Client: The target is a carrier domain-containing protein from Halieaceae: MADYQSCLAFLCELLQKYNRKRVMINENTGLVTDLGLSSLEVMEVIEQIEDHYDISIPLNILPDVNTVADLARKIRDINS

The starting binder is a nanobody: EVQLVESGGGLVQAGGSLRLSCVASGITIGNKLLAWYRQPPGNERDWVATIFRKRTYYADSVKGRFTVSRDNAKNTLYLQMNSLEPEDTATYYCWDLEGRIWGQGTLVTVSS

This is the structural model for those sequences.
Amino acid sequence: MADYQSCLAFLCELLQKYNRKRVMINENTGLVTDLGLSSLEVMEVIEQIEDHYDISIPLNILPDVNTVADLARKIRDINS
Amino acid sequence: EVQLVESGGGLVQAGGSLRLSCVASGITIGNKLLAWYRQPPGNERDWVATIFRKRTYYADSVKGRFTVSRDNAKNTLYLQMNSLEPEDTATYYCWDLEGRIWGQGTLVTVSS
């Protein structure tokens, strides 16, 4: 199931593994700008999403994805 | 401060080749995700190619014609463009994931 709210919940839980800065993780949280994810960490997160939903995420979306909400919407759109 | 500066654009006839460069400063690019995008005149930005570590990815429209690479010693990202077509006319930008920054762009014009 890949509606927006389920994607958001999954992402927030997944991203806790990377929450070294102990920021609040919600739909407005920036993956790079707030969490400080490196290129490797972004690719690890993408791989985990792909495994969880059994999808392929095209990398061309990355400039359009800043926040958790942005990513959740992309996952939803890929699964629709 | 991270800066990306593209160069190598110009006017070329269809069927020709160009190599674009993107020189980075303020970061070491060797293991980072970097990408080339292009913006045709009056149109939205299109993805061209991405490089992450040793892996490369290409848009279908350029596959087999364009090659992305990097030279870590020169801290420079390259785009080798072969068999150019008028549809490749655009301003080409490099993009850095971790800085979320764009270069200023370099114009490529392919004449028929």
């Amino acid at each position: 199931m890949a509606d927006y709210q389920s994607c958001l919940a999954f992402l927030c839980e997944l991203l806790q593994k990377y929450n070294r800065k102990r920021v609040m993780i919600n739909e407005n949280t920036g993956l790079v700008t707030d969490l400080g994810l490196s290129s490797l960490e972004v690719m690890e997160v993408i791989e985990q999403i792909e495994d969880h939903y059994d999808i392929s995420i095209p990398l061309n979306i990355l400039p359009d994805v800043n926040t958790v909400a942005d990513l959740a919407r992309k996952i939803r759109d890929i699964n629709s | 401060e991270v800066q990306l500066v593209e160069s190598g654009g110009g006017l070329v006839q269809a069927g020709g080749s160009l190599r674009l460069s993107c020189v980075a400063s303020g970061i070491t690019i060797g293991n980072k995700l970097l990408a080339w995008y292009r913006q045709p005149p009056g149109n939205e930005r299109d993805w061209v190619a991405t490089i992450f570590r040793k892996r490369t990815y290409y848009a279908d429209s350029v596959k087999g014609r364009f090659t992305v690479s990097r030279d870590n010693a020169k801290n420079t990202l390259y785009l080798q463009m072969n068999s150019l077509e008028p549809e490749d006319t655009a301003t080409y930008y490099c993009w850095d994931l971790e800085g979320r920054i764009w270069g200023q762009g370099t114009l490529v014009t392919v004449s028929s």

How does it sit?

Consultant: The structures are modeled, and every effect on binding is an estimate untested by experiment. Numbering runs sequentially along each chain, not by an antibody scheme.

The nanobody covers a largely helical surface. Its Leu33 in CDR1, Phe52 in CDR2, and Leu97 and Glu98 in CDR3 surround target Ser39. Binder Tyr57 rests against target Leu59, while Trp95 and Arg100 meet the target's stretch from Leu62 to Asn66. The framework joins in: Tyr37, Trp47 and Trp102 contact target Asn60 or Pro63, and Arg45 forms a salt bridge with target Asp64.

Client: Each trial alters the parent sequence, meaning the best design so far. Does changing Phe52 to Met and Tyr57 to Gln, both in CDR2, compromise binding?

Consultant: Yes, it compromises predicted binding. Met52 keeps the phenylalanine's contacts with target Ser39, Leu40 and Met43, and Gln57 adds a backbone hydrogen bond while staying against target Leu59. However, binder Arg45 loses its salt bridge. Flexible chains may brace this surface less well than rings, though the substitutions aren't tested separately.

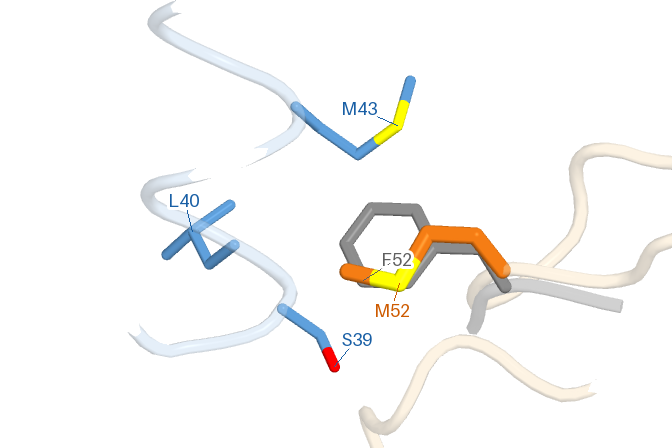
Phe52 to Met beside target Ser39, Leu40 and Met43, with the old side chain gray, the new one orange and target residues blue. Throughout, dashed lines are the polar contacts of just the one model drawn; the text goes by what most predictions agree on, which may be fewer bonds.

Client: Are Lys54 to Glu and Thr56 to Leu, also in CDR2, harmful or helpful to the complex?

Consultant: Helpful, by prediction, and both enter the parent sequence. Neither position touches the target consistently before or after, so contacts don't explain the gain. The charge reversal or a change in the loop's preferred shape might contribute.

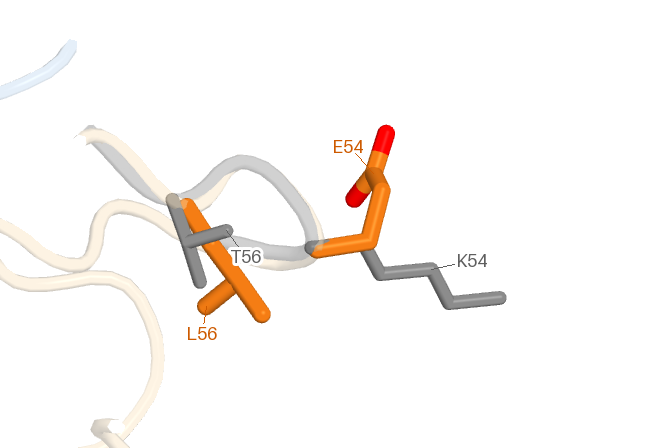
Lys54 to Glu and Thr56 to Leu, with no target residue near enough to draw.

Client: Does Glu98 to Gly in CDR3 strengthen or weaken the complex?

Consultant: It is predicted to weaken it greatly, leaving no reliable binding arrangement. Glu98 lies against target Ser38 and Ser39 and hydrogen-bonds to Ser39, including its backbone. A carboxylate suits such hydroxyl and amide donors, and glycine has no side chain to accept those bonds.

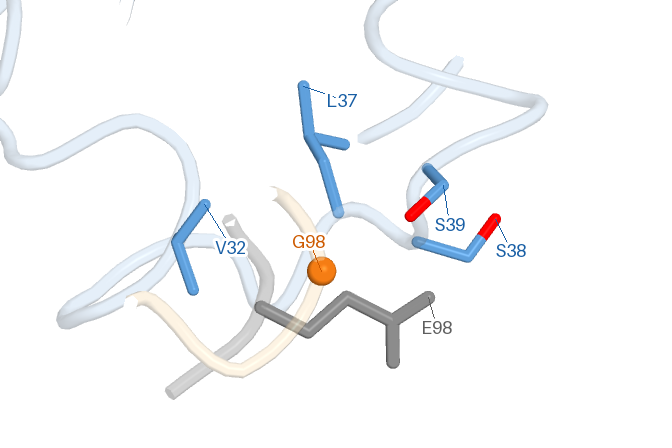
Glu98 to Gly near target Leu37, Ser38 and Ser39.

Client: Is the neighboring Leu97 to Gly variant worse at binding than the parent sequence?

Consultant: Yes, it is predicted to be far worse, with no dependable placement on the target. Leu97 fits against target Ser39 and Val42. Glycine probably leaves that partly hydrophobic patch uncovered and may loosen CDR3.

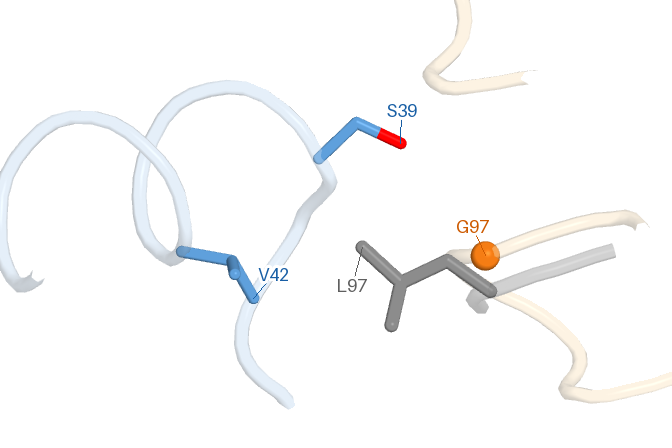
Leu97 to Gly beside target Ser39 and Val42.

Client: Does pairing Leu33 to Phe in CDR1 with Glu98 to Asp compromise binding?

Consultant: Yes, severely in the prediction, and the binder's position becomes uncertain. Leu33 nestles against target Met43 and Leu62, with a backbone hydrogen bond to Ser39. Phenylalanine may crowd that space, while aspartate keeps Glu98's charge but may fall short of target Ser39. Either could be responsible.

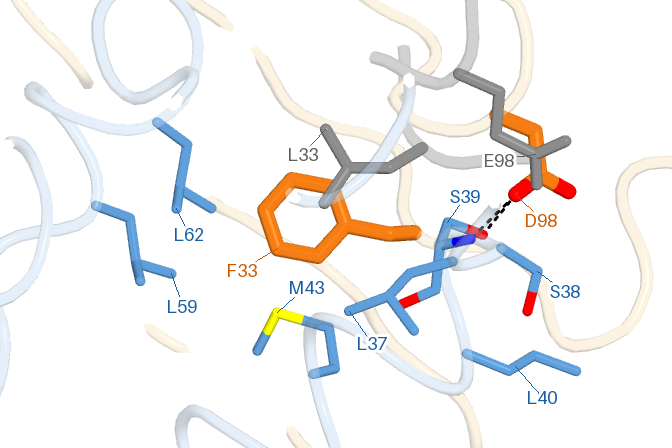
Leu33 to Phe and Glu98 to Asp near target Ser38, Ser39, Met43 and Leu62.

Client: Are Trp95 to Met and Glu98 to His, both in CDR3, harmful or helpful?

Consultant: Very harmful, as modeled, and no convincing complex emerges. Trp95 lays a broad ring against target Leu62 and Pro63, a surface methionine would probably cover less fully. Histidine also removes the carboxylate at target Ser39, so the tryptophan's own importance remains unclear.

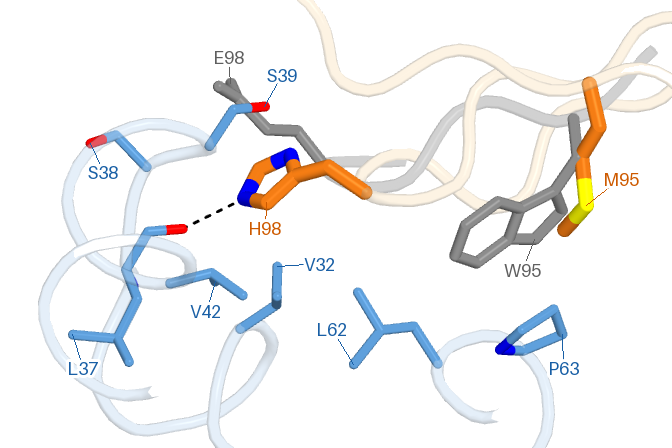
Trp95 to Met and Glu98 to His near target Ser39, Leu62 and Pro63.

Client: Does Tyr57 to Asp strengthen or weaken the complex?

Consultant: It weakens the predicted complex. Tyrosine rests against target Leu59, which aspartate only grazes, and binder Arg53 loses contact with target Leu40. A short, charged side chain is probably a poor partner for leucine.

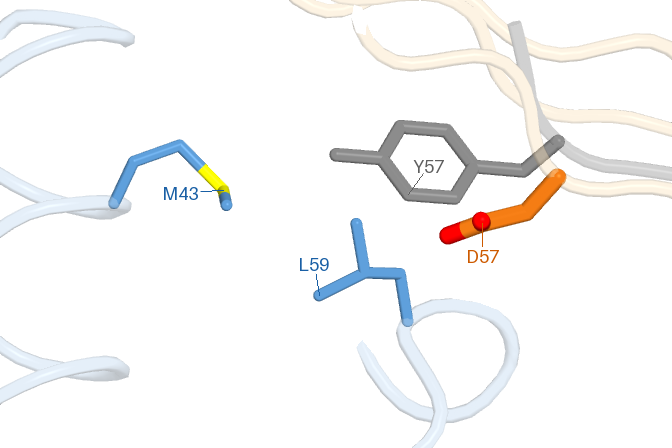
Tyr57 to Asp near target Met43 and Leu59.

Client: Is the variant with Leu97 to Ser and Glu98 to His worse at binding?

Consultant: Yes, it is expected to be much worse, and it has no trustworthy docking arrangement. Small, polar serine replaces the hydrophobic partner of target Val42, while histidine replaces the acid bonded to target Ser39. This fits the glycine results without showing which loss matters more.

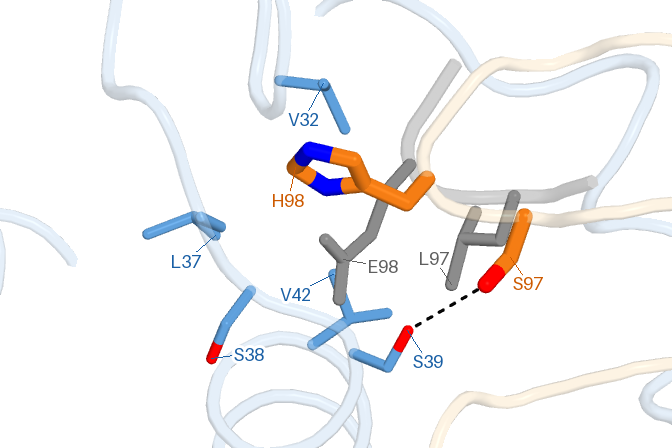
Leu97 to Ser and Glu98 to His near target Ser38, Ser39 and Val42.

Client: Does combining Asn31 to Asp in CDR1 with Arg53 to Met in CDR2 compromise binding?

Consultant: No, it's a predicted improvement, and both are carried forward. Asn31 brushes target Ser39 and Arg53 leans on target Leu40, yet neither replacement makes a lasting contact. The binder becomes more negative, but its contacts offer no explanation for the gain.

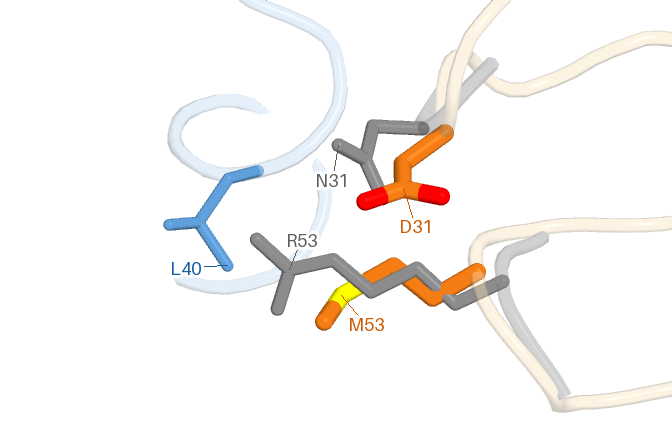
Asn31 to Asp and Arg53 to Met, with target Leu40.

Client: Are Leu97 to Phe and Arg100 to Tyr, both in CDR3, harmful or helpful?

Consultant: Strongly harmful in the prediction. Phe97 retains target Ser39 and Val42 and also reaches Val32. Arg100 hydrogen-bonds to the backbone of target Pro63 and Val65 and lies along Asn66, whereas Tyr100 engages only Pro63. Arginine's branched tip can bridge backbone carbonyls, so losing it may outweigh the added contact, although Phe97 could also fit poorly.

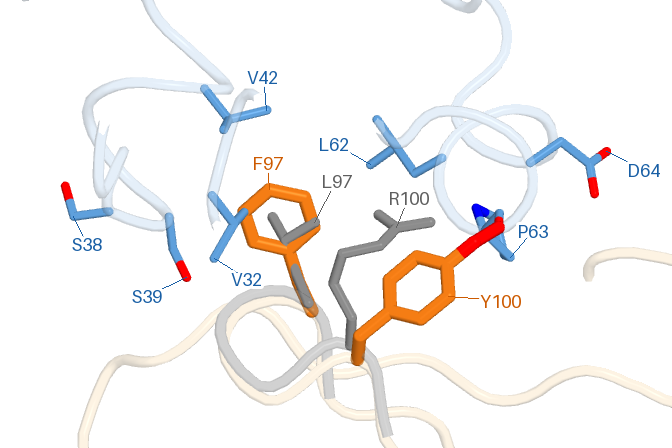
Leu97 to Phe and Arg100 to Tyr near target Val32, Ser39, Val42 and Pro63.

Client: Does Lys32 to Arg in CDR1 strengthen or weaken the complex?

Consultant: It strengthens the modeled complex, so Arg32 joins the parent sequence. Both side chains only skim target Ser39 and both are positive. Arginine might support the loop better, but the contacts show no cause.

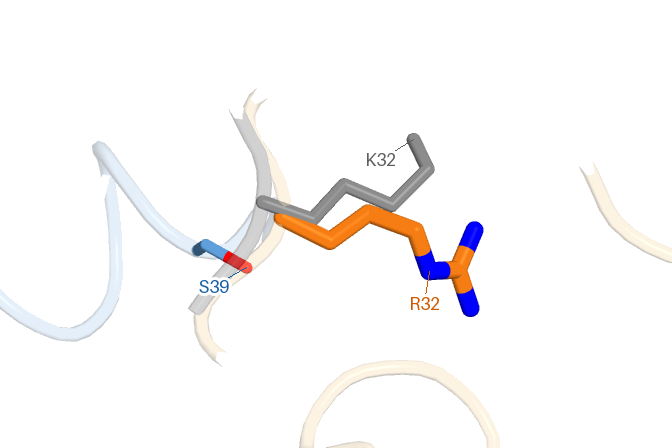
Lys32 to Arg beside target Ser39.

Client: Is the variant with Thr50 to Asn in CDR2 and Arg100 to Tyr worse at binding?

Consultant: Yes, far worse by prediction. Position 50 stays at the fringe of target Leu59. This time Tyr100 keeps target Val65 and Asn66 but loses the Pro63 hydrogen bond. In both pairings tyrosine does only part of arginine's job, which suggests the bridge matters, though Asn50 may contribute here.

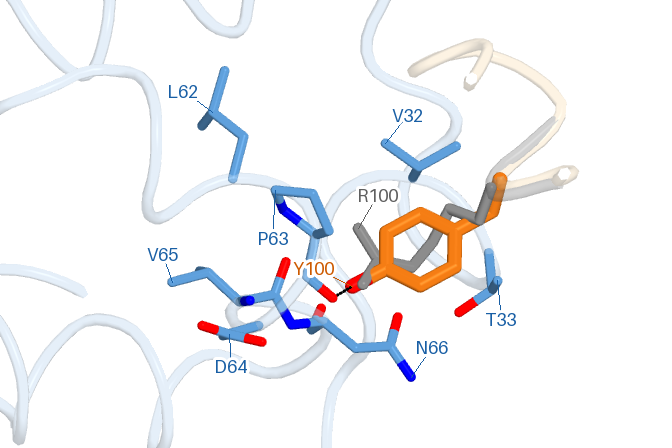
Arg100 to Tyr near target Pro63, Val65 and Asn66.

Client: Does the reversion Met53 to Arg compromise binding?

Consultant: No, it roughly matches the parent sequence in predicted binding, and Met53 stays. Arginine regains its contact with target Leu40 without evident benefit. That hints that Asp31 supplied the earlier paired gain, although position 32 has changed since then.

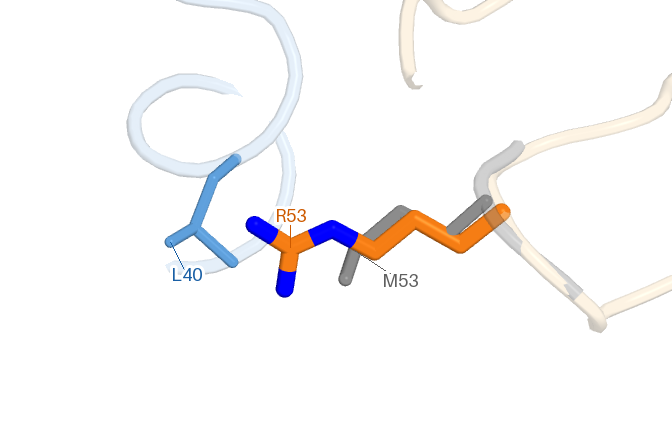
Met53 to Arg beside target Leu40.

Client: Is Arg32 to Tyr harmful or helpful?

Consultant: Very harmful, according to the prediction. Tyrosine skims target Ser39 just as arginine does, so direct contact doesn't account for it. Since lysine is also workable here, the position may prefer a long, positive side chain.

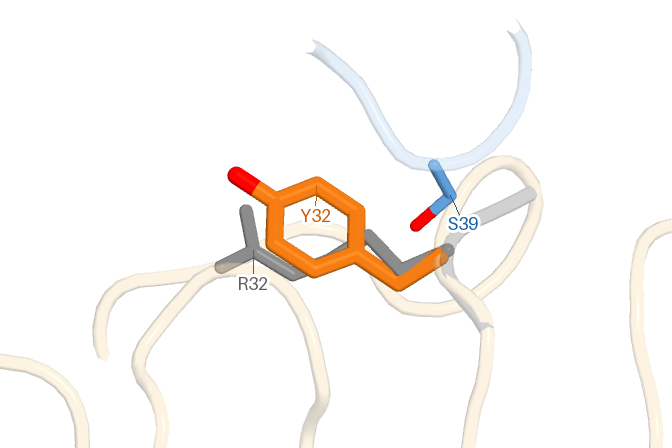
Arg32 to Tyr beside target Ser39.

Client: Does pairing Arg32 to Thr with Thr50 to Ile strengthen or weaken the complex?

Consultant: It is expected to weaken it. Thr32 remains marginal to target Ser39. Ile50 makes fuller contact with target Leu59, but binder Leu33 loses target Met43. The added bulk may shift the fit, or the missing charge at position 32 may be the cost.

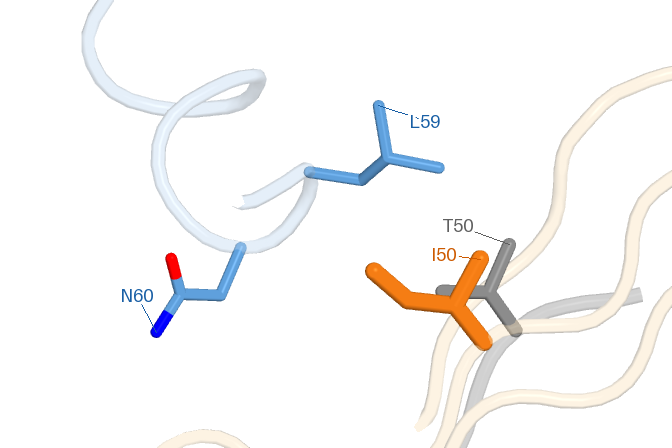
Thr50 to Ile near target Leu59 and Asn60.

Client: Is the variant with Thr50 to Val and Tyr57 to Phe worse at binding?

Consultant: Yes, its predicted binding is much worse. Val50 moves into closer contact with target Leu59, and Phe57 keeps the tyrosine's contact there, so the interface doesn't explain the drop. Each substitution removes a hydroxyl, and one or both might help organize CDR2.

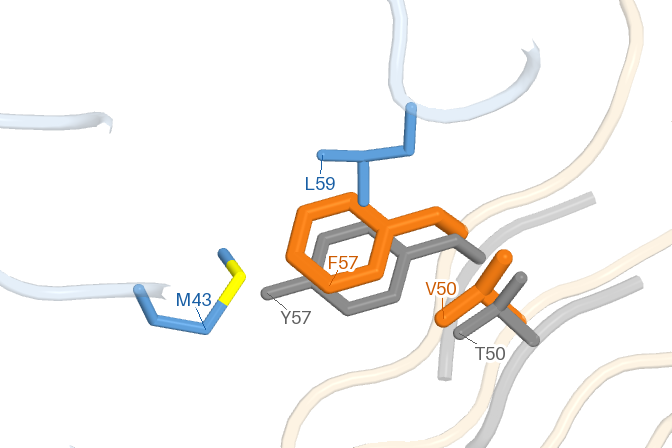
Thr50 to Val and Tyr57 to Phe near target Met43 and Leu59.

Client: Does Phe52 to Gly compromise binding?

Consultant: Yes, heavily in the model, which yields no credible bound position. The ring spans target Ser39, Leu40 and Met43. Methionine preserves those contacts and glycine cannot, suggesting that this patch needs hydrophobic bulk.

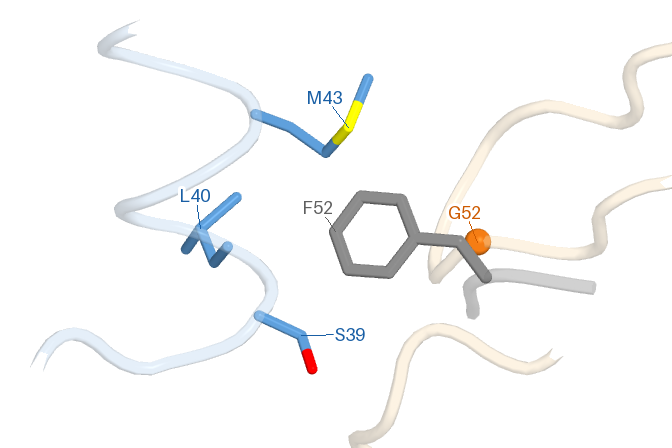
Phe52 to Gly beside target Ser39, Leu40 and Met43.

Client: Are Tyr57 to Val and Arg100 to Met harmful or helpful?

Consultant: Harmful, as predicted. Valine no longer holds target Leu59. Met100 touches target Val32 and Asn66, but its side chain cannot donate arginine's hydrogen bonds. Binder Arg55 also loses a salt bridge with target Glu47. Any of these losses could contribute.

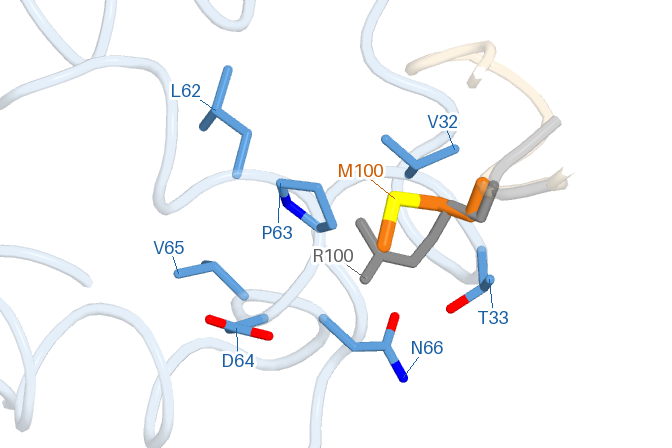
Arg100 to Met near target Val32, Pro63, Val65 and Asn66.

Client: Which design comes out best overall?

Consultant: The one carrying Asn31 to Asp, Lys32 to Arg, Arg53 to Met, Lys54 to Glu and Thr56 to Leu: EVQLVESGGGLVQAGGSLRLSCVASGITIGDRLLAWYRQPPGNERDWVATIFMERLYYADSVKGRFTVSRDNAKNTLYLQMNSLEPEDTATYYCWDLEGRIWGQGTLVTVSS

It is predicted to bind far better than the start, with a confidently modeled interface. The main starting contacts persist, joined by the salt bridge from binder Arg55 to target Glu47.

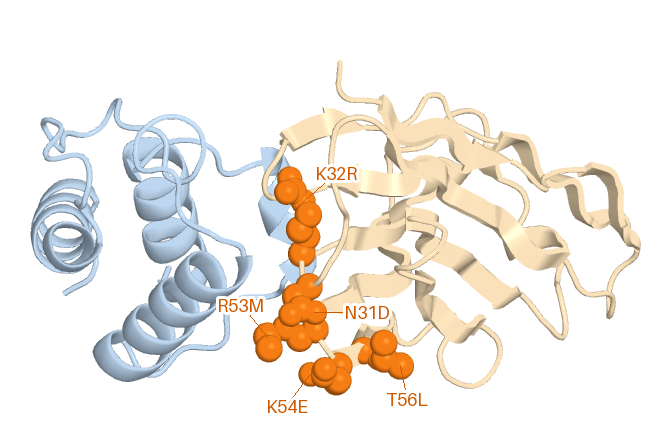
The final complex, with the target pale blue, the binder pale orange and side chains that differ from the start as orange spheres.

Client: So what does this target want from a binder?

Consultant: The predictions favor preserving the cluster around target Ser39. That means glutamate at binder position 98 for hydrogen bonds, leucine at 97 against target Val42, and a large hydrophobe such as Phe52 over target Leu40 and Met43. Single substitutions support each of these, as well as Tyr57 against target Leu59.

They also favor Arg100 bridging the backbone of target Pro63 and Val65, Leu33 and Trp95 against target Leu62, and threonine at 50, though that evidence comes only from paired substitutions. Framework Tyr37, Arg45, Trp47 and Trp102 complete the modeled interface but are never varied.

The predicted gains come from the margins of CDR1 and CDR2, including arginine at 32, where target contact is light or absent. The changes to avoid are stripping the central side chains, putting aspartate at 57 or tyrosine at 32, and trading away polar groups for extra hydrophobic contact at 50 or 100.